Designing a minibinder against a DUF669 domain-containing protein

A lone tryptophan marks the site on the target, a DUF669 domain-containing protein. It sits on a strand, amid tyrosines, arginines and lysines.

Target sequence: MAIKMSYNSGFQVTPEGTYTVLVDDISIETAKNGNEYLSLRLAVQNNEIVKTIRIPYWQNADTGEYRLFDLMNIAKAFGIPEDTEYQSYDEFFAALSEYSEVPISVRIEHYTNPNTGKVSLNLRDIKPADDLQDLVNPFI

Starting binder, 92 residues: GKDNFSDEELDELADFLAEEAQNSSTFSIPAVEDDDPDEIEKLKEELMEELLEKLDKAESVEEMKEFIREFMKEFGGGNDYFVDAIYDFLLN

All structures and effects on binding here come from computational prediction, and none is measured. At the start, a short binder strand pairs with the backbone of target R54 and L121, while the preceding loop and helices 2, 3 and 4 add contacts around it. Each design is made from the incumbent, the best so far, and compared with it. Residues belong to the binder unless marked as the target's.

1. Is the pair I40F and F89Y neutral as far as binding goes? Result: Yes, predicted binding is about the same, and the starting design stays. In helix 2, I40 rests against target Y37, P56 and W58. Phenylalanine keeps the last two, suggesting room for another hydrophobic shape. Position 89, in helix 4, makes no lasting contact in either form.

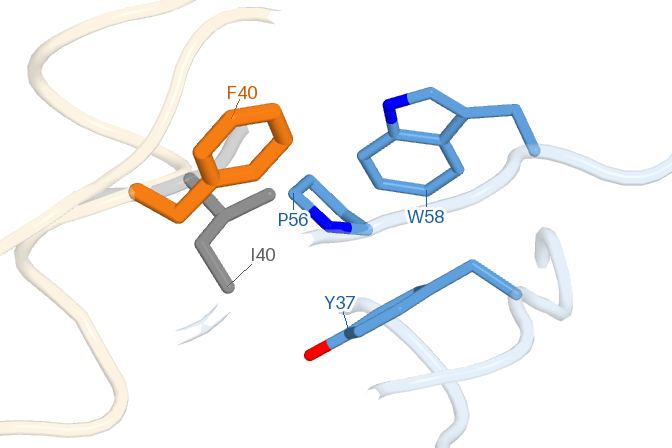
I40F beside target Y37, P56 and W58, with the old side chain gray, the new one orange and target residues blue. Dashes in these pictures mark polar contacts in a single prediction; the description keeps to bonds found in a majority of the models.

2. Would dropping the L43K and E50A design mean missing a better binder? Result: No, it is predicted to bind about equally, and is set aside. In helix 2, K43 turns a glancing contact with target S120 into a hydrogen bond, while A50 gives up a hydrogen bond to target Y111 and packing against target P114. The effects may cancel, or both may be small.

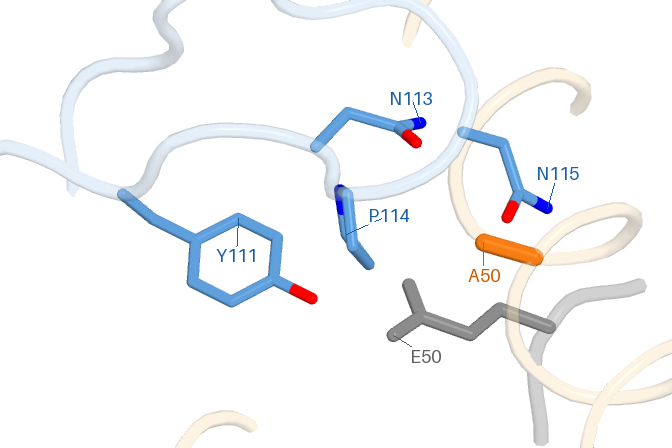
E50A with target Y111, N113, P114 and N115.

3. Do E33L and E50I weaken or strengthen the association? Result: They weaken it in the prediction, and the incumbent stays. On the strand, E33 hydrogen-bonds to the side chain and backbone of target T14, which a leucine side chain cannot do. Since position 50 tolerates alanine in design 2, E33L is the likelier cause, but the variant cannot be placed reliably.

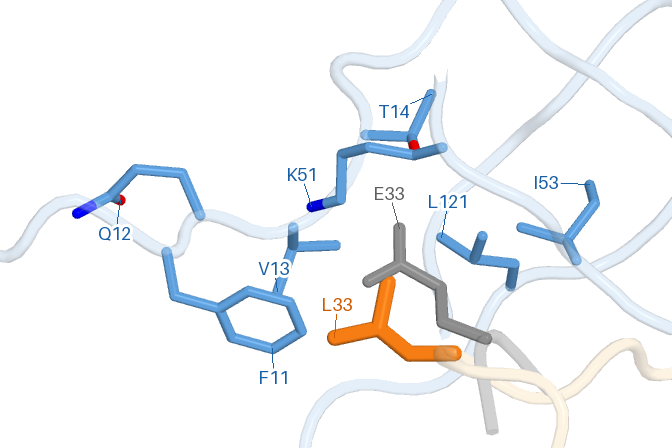
E33L with target V13, T14, K51 and L121.

4. Is combining P30E with I40K a neutral change? Result: No, it is predicted to be detrimental, and neither is kept. P30, on the strand, only grazes the target, whereas I40 occupies the patch around target P56. A charge may be unwelcome among those rings, though the variant's placement is too uncertain to tell.

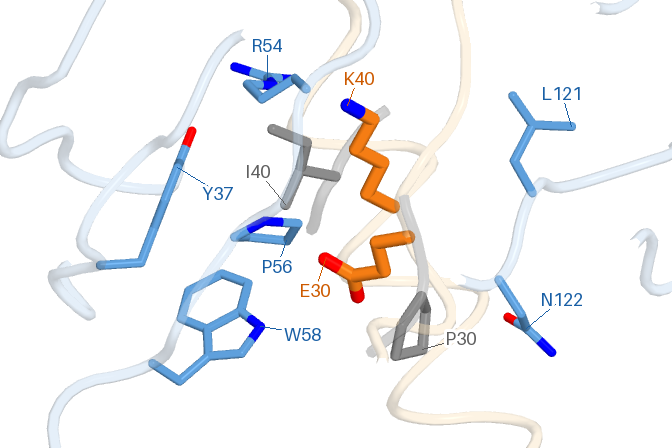
P30E and I40K with target Y37, P56, W58, L121 and N122.

5. Would passing over K44F with D80Q mean missing a better binder? Result: Yes, predicted binding is far better, and this becomes the incumbent. In helix 2, K44 touches target W58, while F44 covers both target W58 and P56, as suits an aromatic ring. In helix 4, D80 lies against target R67; Q80 instead meets target W58 and hydrogen-bonds to target N60. Enclosing the tryptophan plausibly explains the gain, though neither substitution is tested alone.

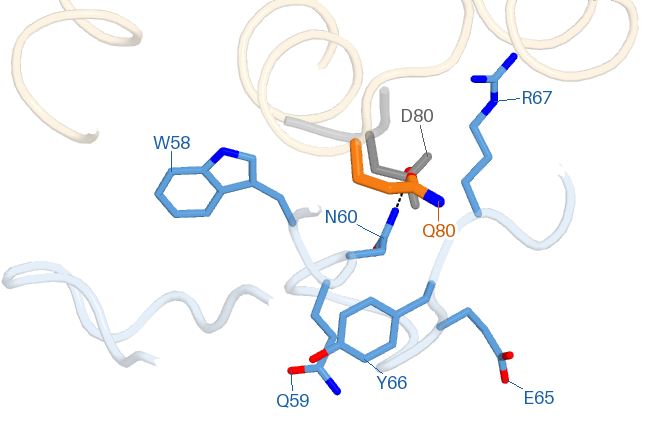
D80Q with target W58, N60 and R67, the old binder laid onto the new pose.

6. Do F27I, L43R and Y81H loosen or tighten binding? Result: They are predicted to loosen it, and all are discarded. The loop residue F27 spreads across a surface including target Y57, F69 and L123 through I126; isoleucine retains only target F69 and R124. R43 adds hydrogen bonds to target L121 and N122, and H81, in helix 4, to target N35, but Q80 leaves target W58. Lost packing may outweigh the new bonds.

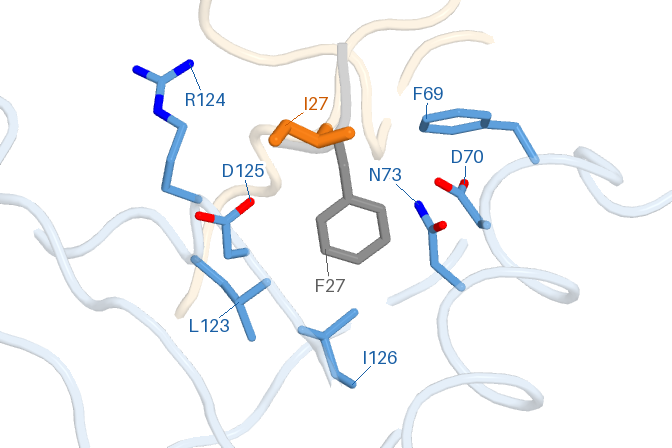
F27I with target F69, N73, R124 and I126.

7. Are S25M and L43S neutral together? Result: No, computed binding is far worse, and the incumbent stands. M25, in the loop, finds no stable partner, and the small S43 loses leucine's packing against target S120. The binder shifts, breaking hydrogen bonds from S24 to target R67 and from S28 to target R124. A longer side chain at 43 may help seat helix 2.

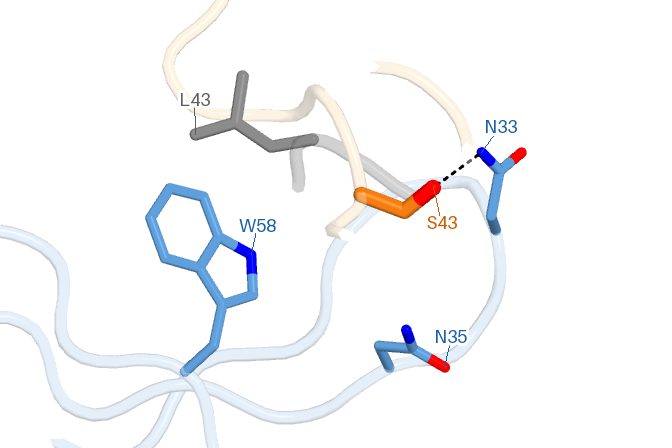
L43S with target N33, N35 and W58, the old binder laid onto the new pose.

8. Would leaving out the I29L, E50D and N79S design forfeit an improvement? Result: No, expected binding is about the same, so it is left out. In the loop, L29 preserves the backbone hydrogen bond to target L123, which needs no particular side chain. D50 bonds to target N113 instead of Y111, and loop position 79 remains at the margin of the interface.

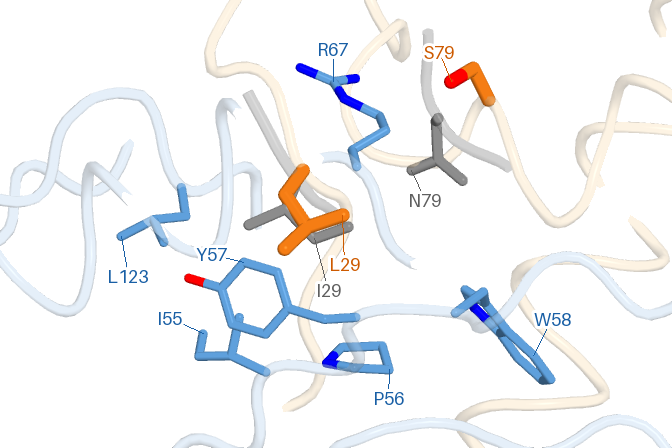
I29L and N79S with target I55, Y57, R67 and L123.

9. Does E33R with I40E weaken or strengthen the association? Result: It greatly weakens the predicted association and is rejected. The incumbent's E33 forms a salt bridge with target K51, which arginine would be expected to repel, and E40 brings charge to a largely hydrophobic contact. Both explanations are inferences, since no dependable bound arrangement emerges.

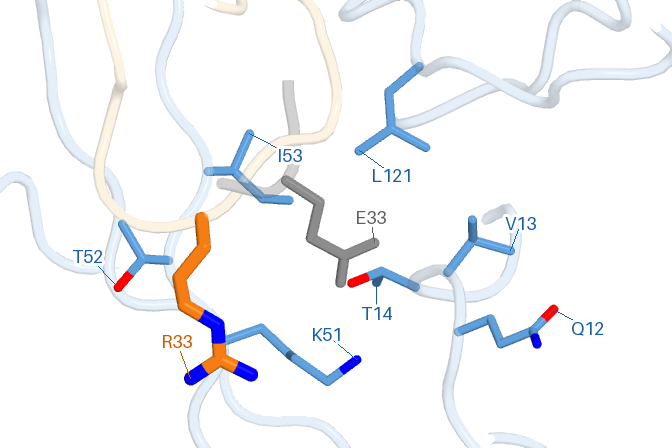
E33R with target T14, K51 and I53, the variant laid onto the earlier design's pose.

10. Is the pair S25K and P37L neutral for binding? Result: No, it is predicted to be beneficial, and both enter the incumbent. S25 and P37 hardly reach the target. K25 now lies against target F69, and L37, in helix 2, against target E29 and R54. Longer hydrocarbon segments probably add useful packing, even where a residue ends in a charge, but the credit cannot be divided.

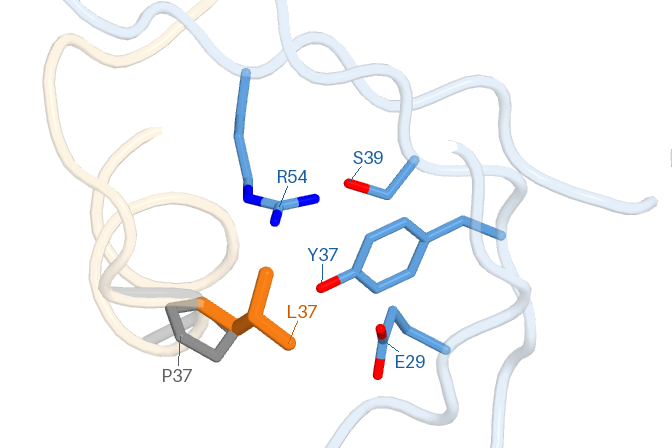
P37L with target E29, Y37, S39 and R54.

11. Would dropping S28E with E33I mean missing a better binder? Result: No, predicted binding declines sharply, so the pair is dropped. In the loop, E28 exchanges a hydrogen bond with target R124 for a salt bridge. I33 touches only target V13, losing the bonds to target T14 and K51. With designs 3 and 9, this points to a need for glutamate at 33, although it never changes alone.

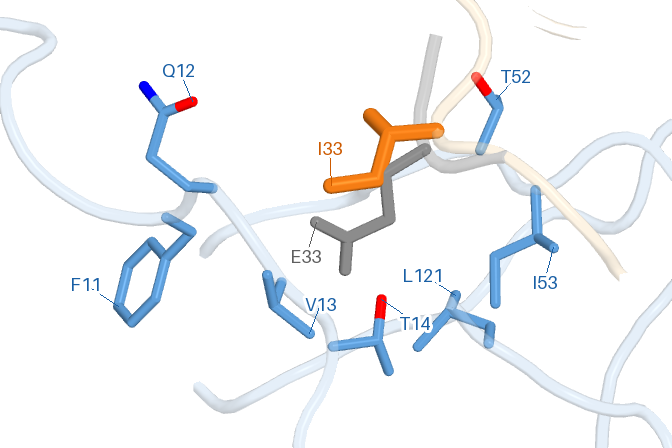
E33I with target V13, T14, I53 and L121.

12. Do E41H, F75W and Y81V weaken or strengthen the complex? Result: They weaken it greatly in the prediction, and none is kept. In helix 2, H41 loses glutamate's hydrogen bond to the backbone of target K32. W75, in helix 3, still meets target Y111 and N122, and V81 still meets target W58, but Q80 loses its bond to target N60. These contacts do not single out a cause.

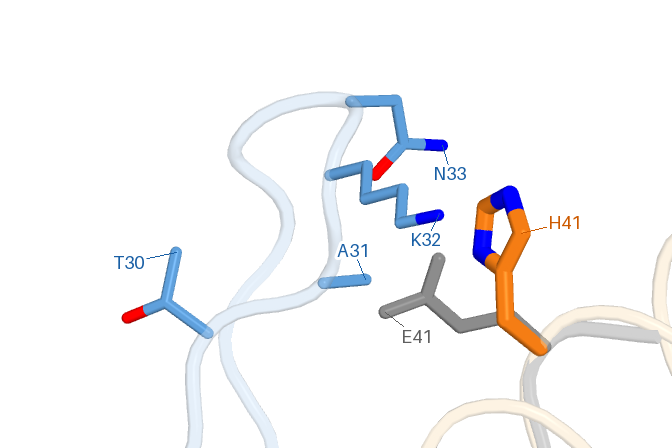
E41H with target A31, K32 and N33.

13. Is E46Y with Q80T a neutral change? Result: No, modelled binding is worse, and the incumbent remains. In helix 2, Y46 trades a salt bridge with target K118 for a hydrogen bond to target N113. T80 still touches target N60, but loses the hydrogen bond and the contacts with target W58 and Q59. Threonine may be too short, though either substitution could be responsible.

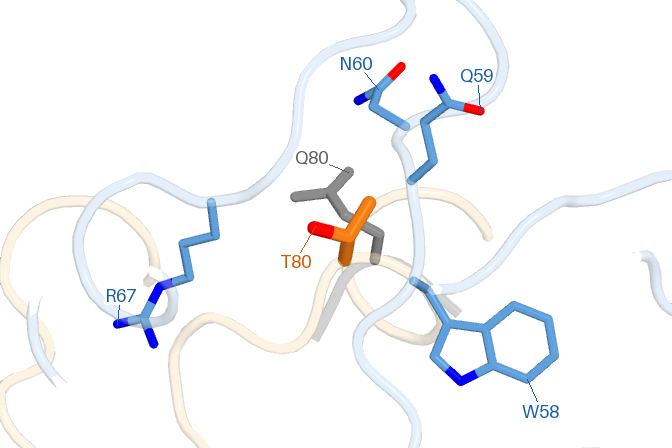
Q80T with target W58, Q59, N60 and R67.

14. Would skipping A31P with I40V forfeit a better binder? Result: No, predicted binding declines, and the pair is set aside. On the strand, A31 shares a backbone hydrogen bond with target L121. Proline packs more widely but lacks the amide hydrogen, and that bond disappears, a likely cost to strand pairing. V40 keeps target Y37 and P56 while losing target R54.

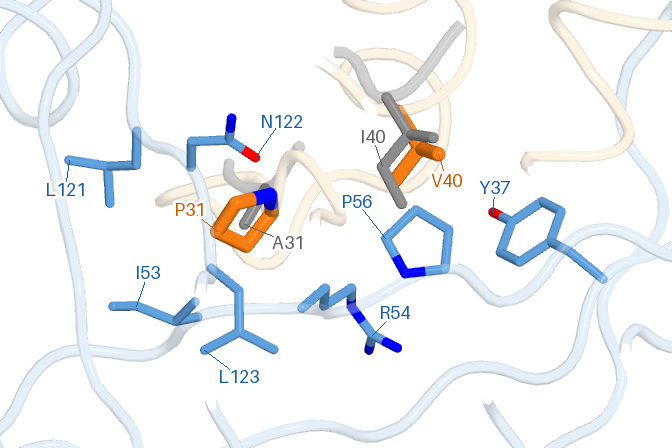
A31P and I40V with target Y37, P56, L121 and L123.

15. Do D34A and L43F loosen or tighten binding? Result: They are expected to loosen it, so the incumbent stays. Loop position 34 only brushes target T52 and R54 in either form. F43 sits more closely against target S120, but I40 loses target Y37, and L47 and E50 lose packing with target Y111. The bulky ring may unsettle helix 2.

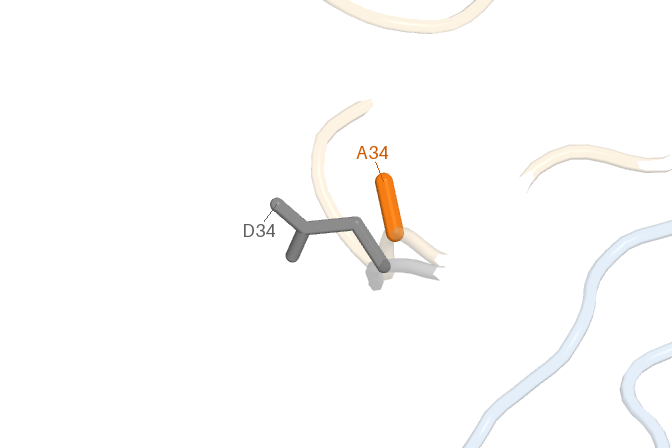
D34A, with no target residue close enough to be drawn.

16. Are F27P, I29A and D34S neutral together? Result: No, they improve predicted binding, and all join the incumbent. P27 retains only target F69, and A29 exchanges packing on target I55, P56 and Y57 for target N122, keeping its backbone bond to target L123. S34 adds a backbone hydrogen bond with target T52, and S28 now meets target Y57 and bonds to target D70. A rearranged loop and longer strand pairing may repay the lost packing, so design 6 does not establish a need for bulk at 27.

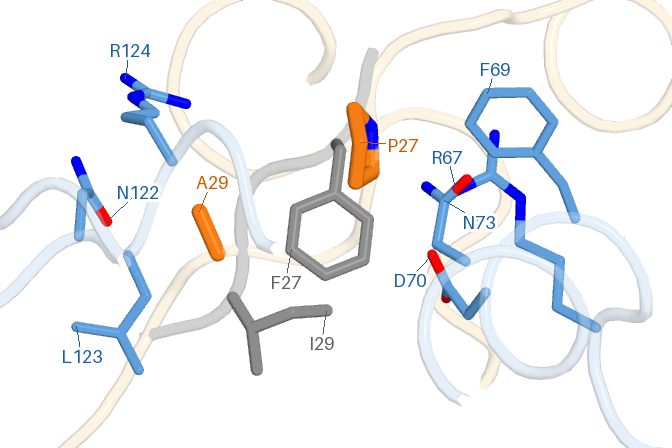
F27P and I29A with target F69, D70, N122 and L123.

17. Would dropping I40V with E46D mean missing a better binder? Result: No, computed binding is about the same, and the incumbent holds. V40 keeps target Y37, R54 and P56, which makes A31P the likelier cause in design 14. D46 touches target T116 instead of pairing with target K118, suggesting that this salt bridge is dispensable.

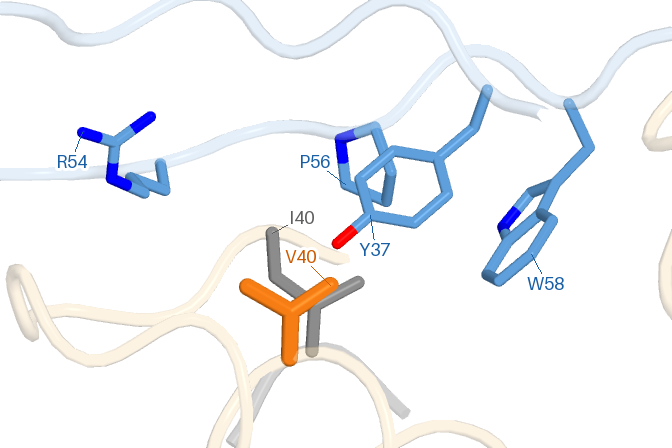
I40V with target Y37, R54, P56 and W58.

The best overall is design 16, which carries S25K, F27P, I29A, D34S, P37L, K44F and D80Q. It is predicted to bind far better than the start, and its interface is modelled with confidence.

Final sequence: GKDNFSDEELDELADFLAEEAQNSKTPSAPAVESDDLDEIEKLFEELMEELLEKLDKAESVEEMKEFIREFMKEFGGGNQYFVDAIYDFLLN

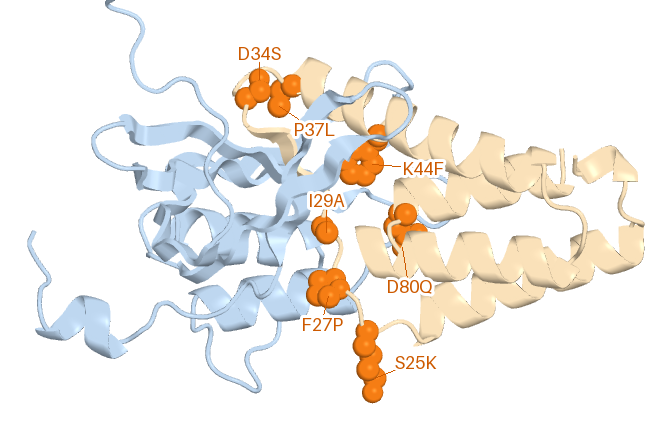
The whole final complex, with the target pale blue, the binder pale orange and side chains that differ from the start as orange spheres.

For this target, the predictions favor an extended segment whose backbone pairs on both sides: positions 29 and 31 with target L123 and L121, and positions 32 and 34 with target R54 and T52. Within it, glutamate at 33 suits target T14 and K51. The preceding loop can use compact residues at 27 and 29, with K25 and P27 against target F69 and S28 bonded to target D70.

They also favor covering target P56 and W58, with a hydrophobic residue at 40, an aromatic ring at 44 and a glutamine at 80 that reaches target N60. Leucine fits at 37 and 43, while 46 and 50 appear more forgiving.

The designs predicted to fare worse suggest avoiding replacement of E33, proline at 31, charge at 40, serine or phenylalanine at 43, threonine at 80, and the combination of E41H, F75W and Y81V. Because every design combines substitutions, each preference for a single position remains an inference.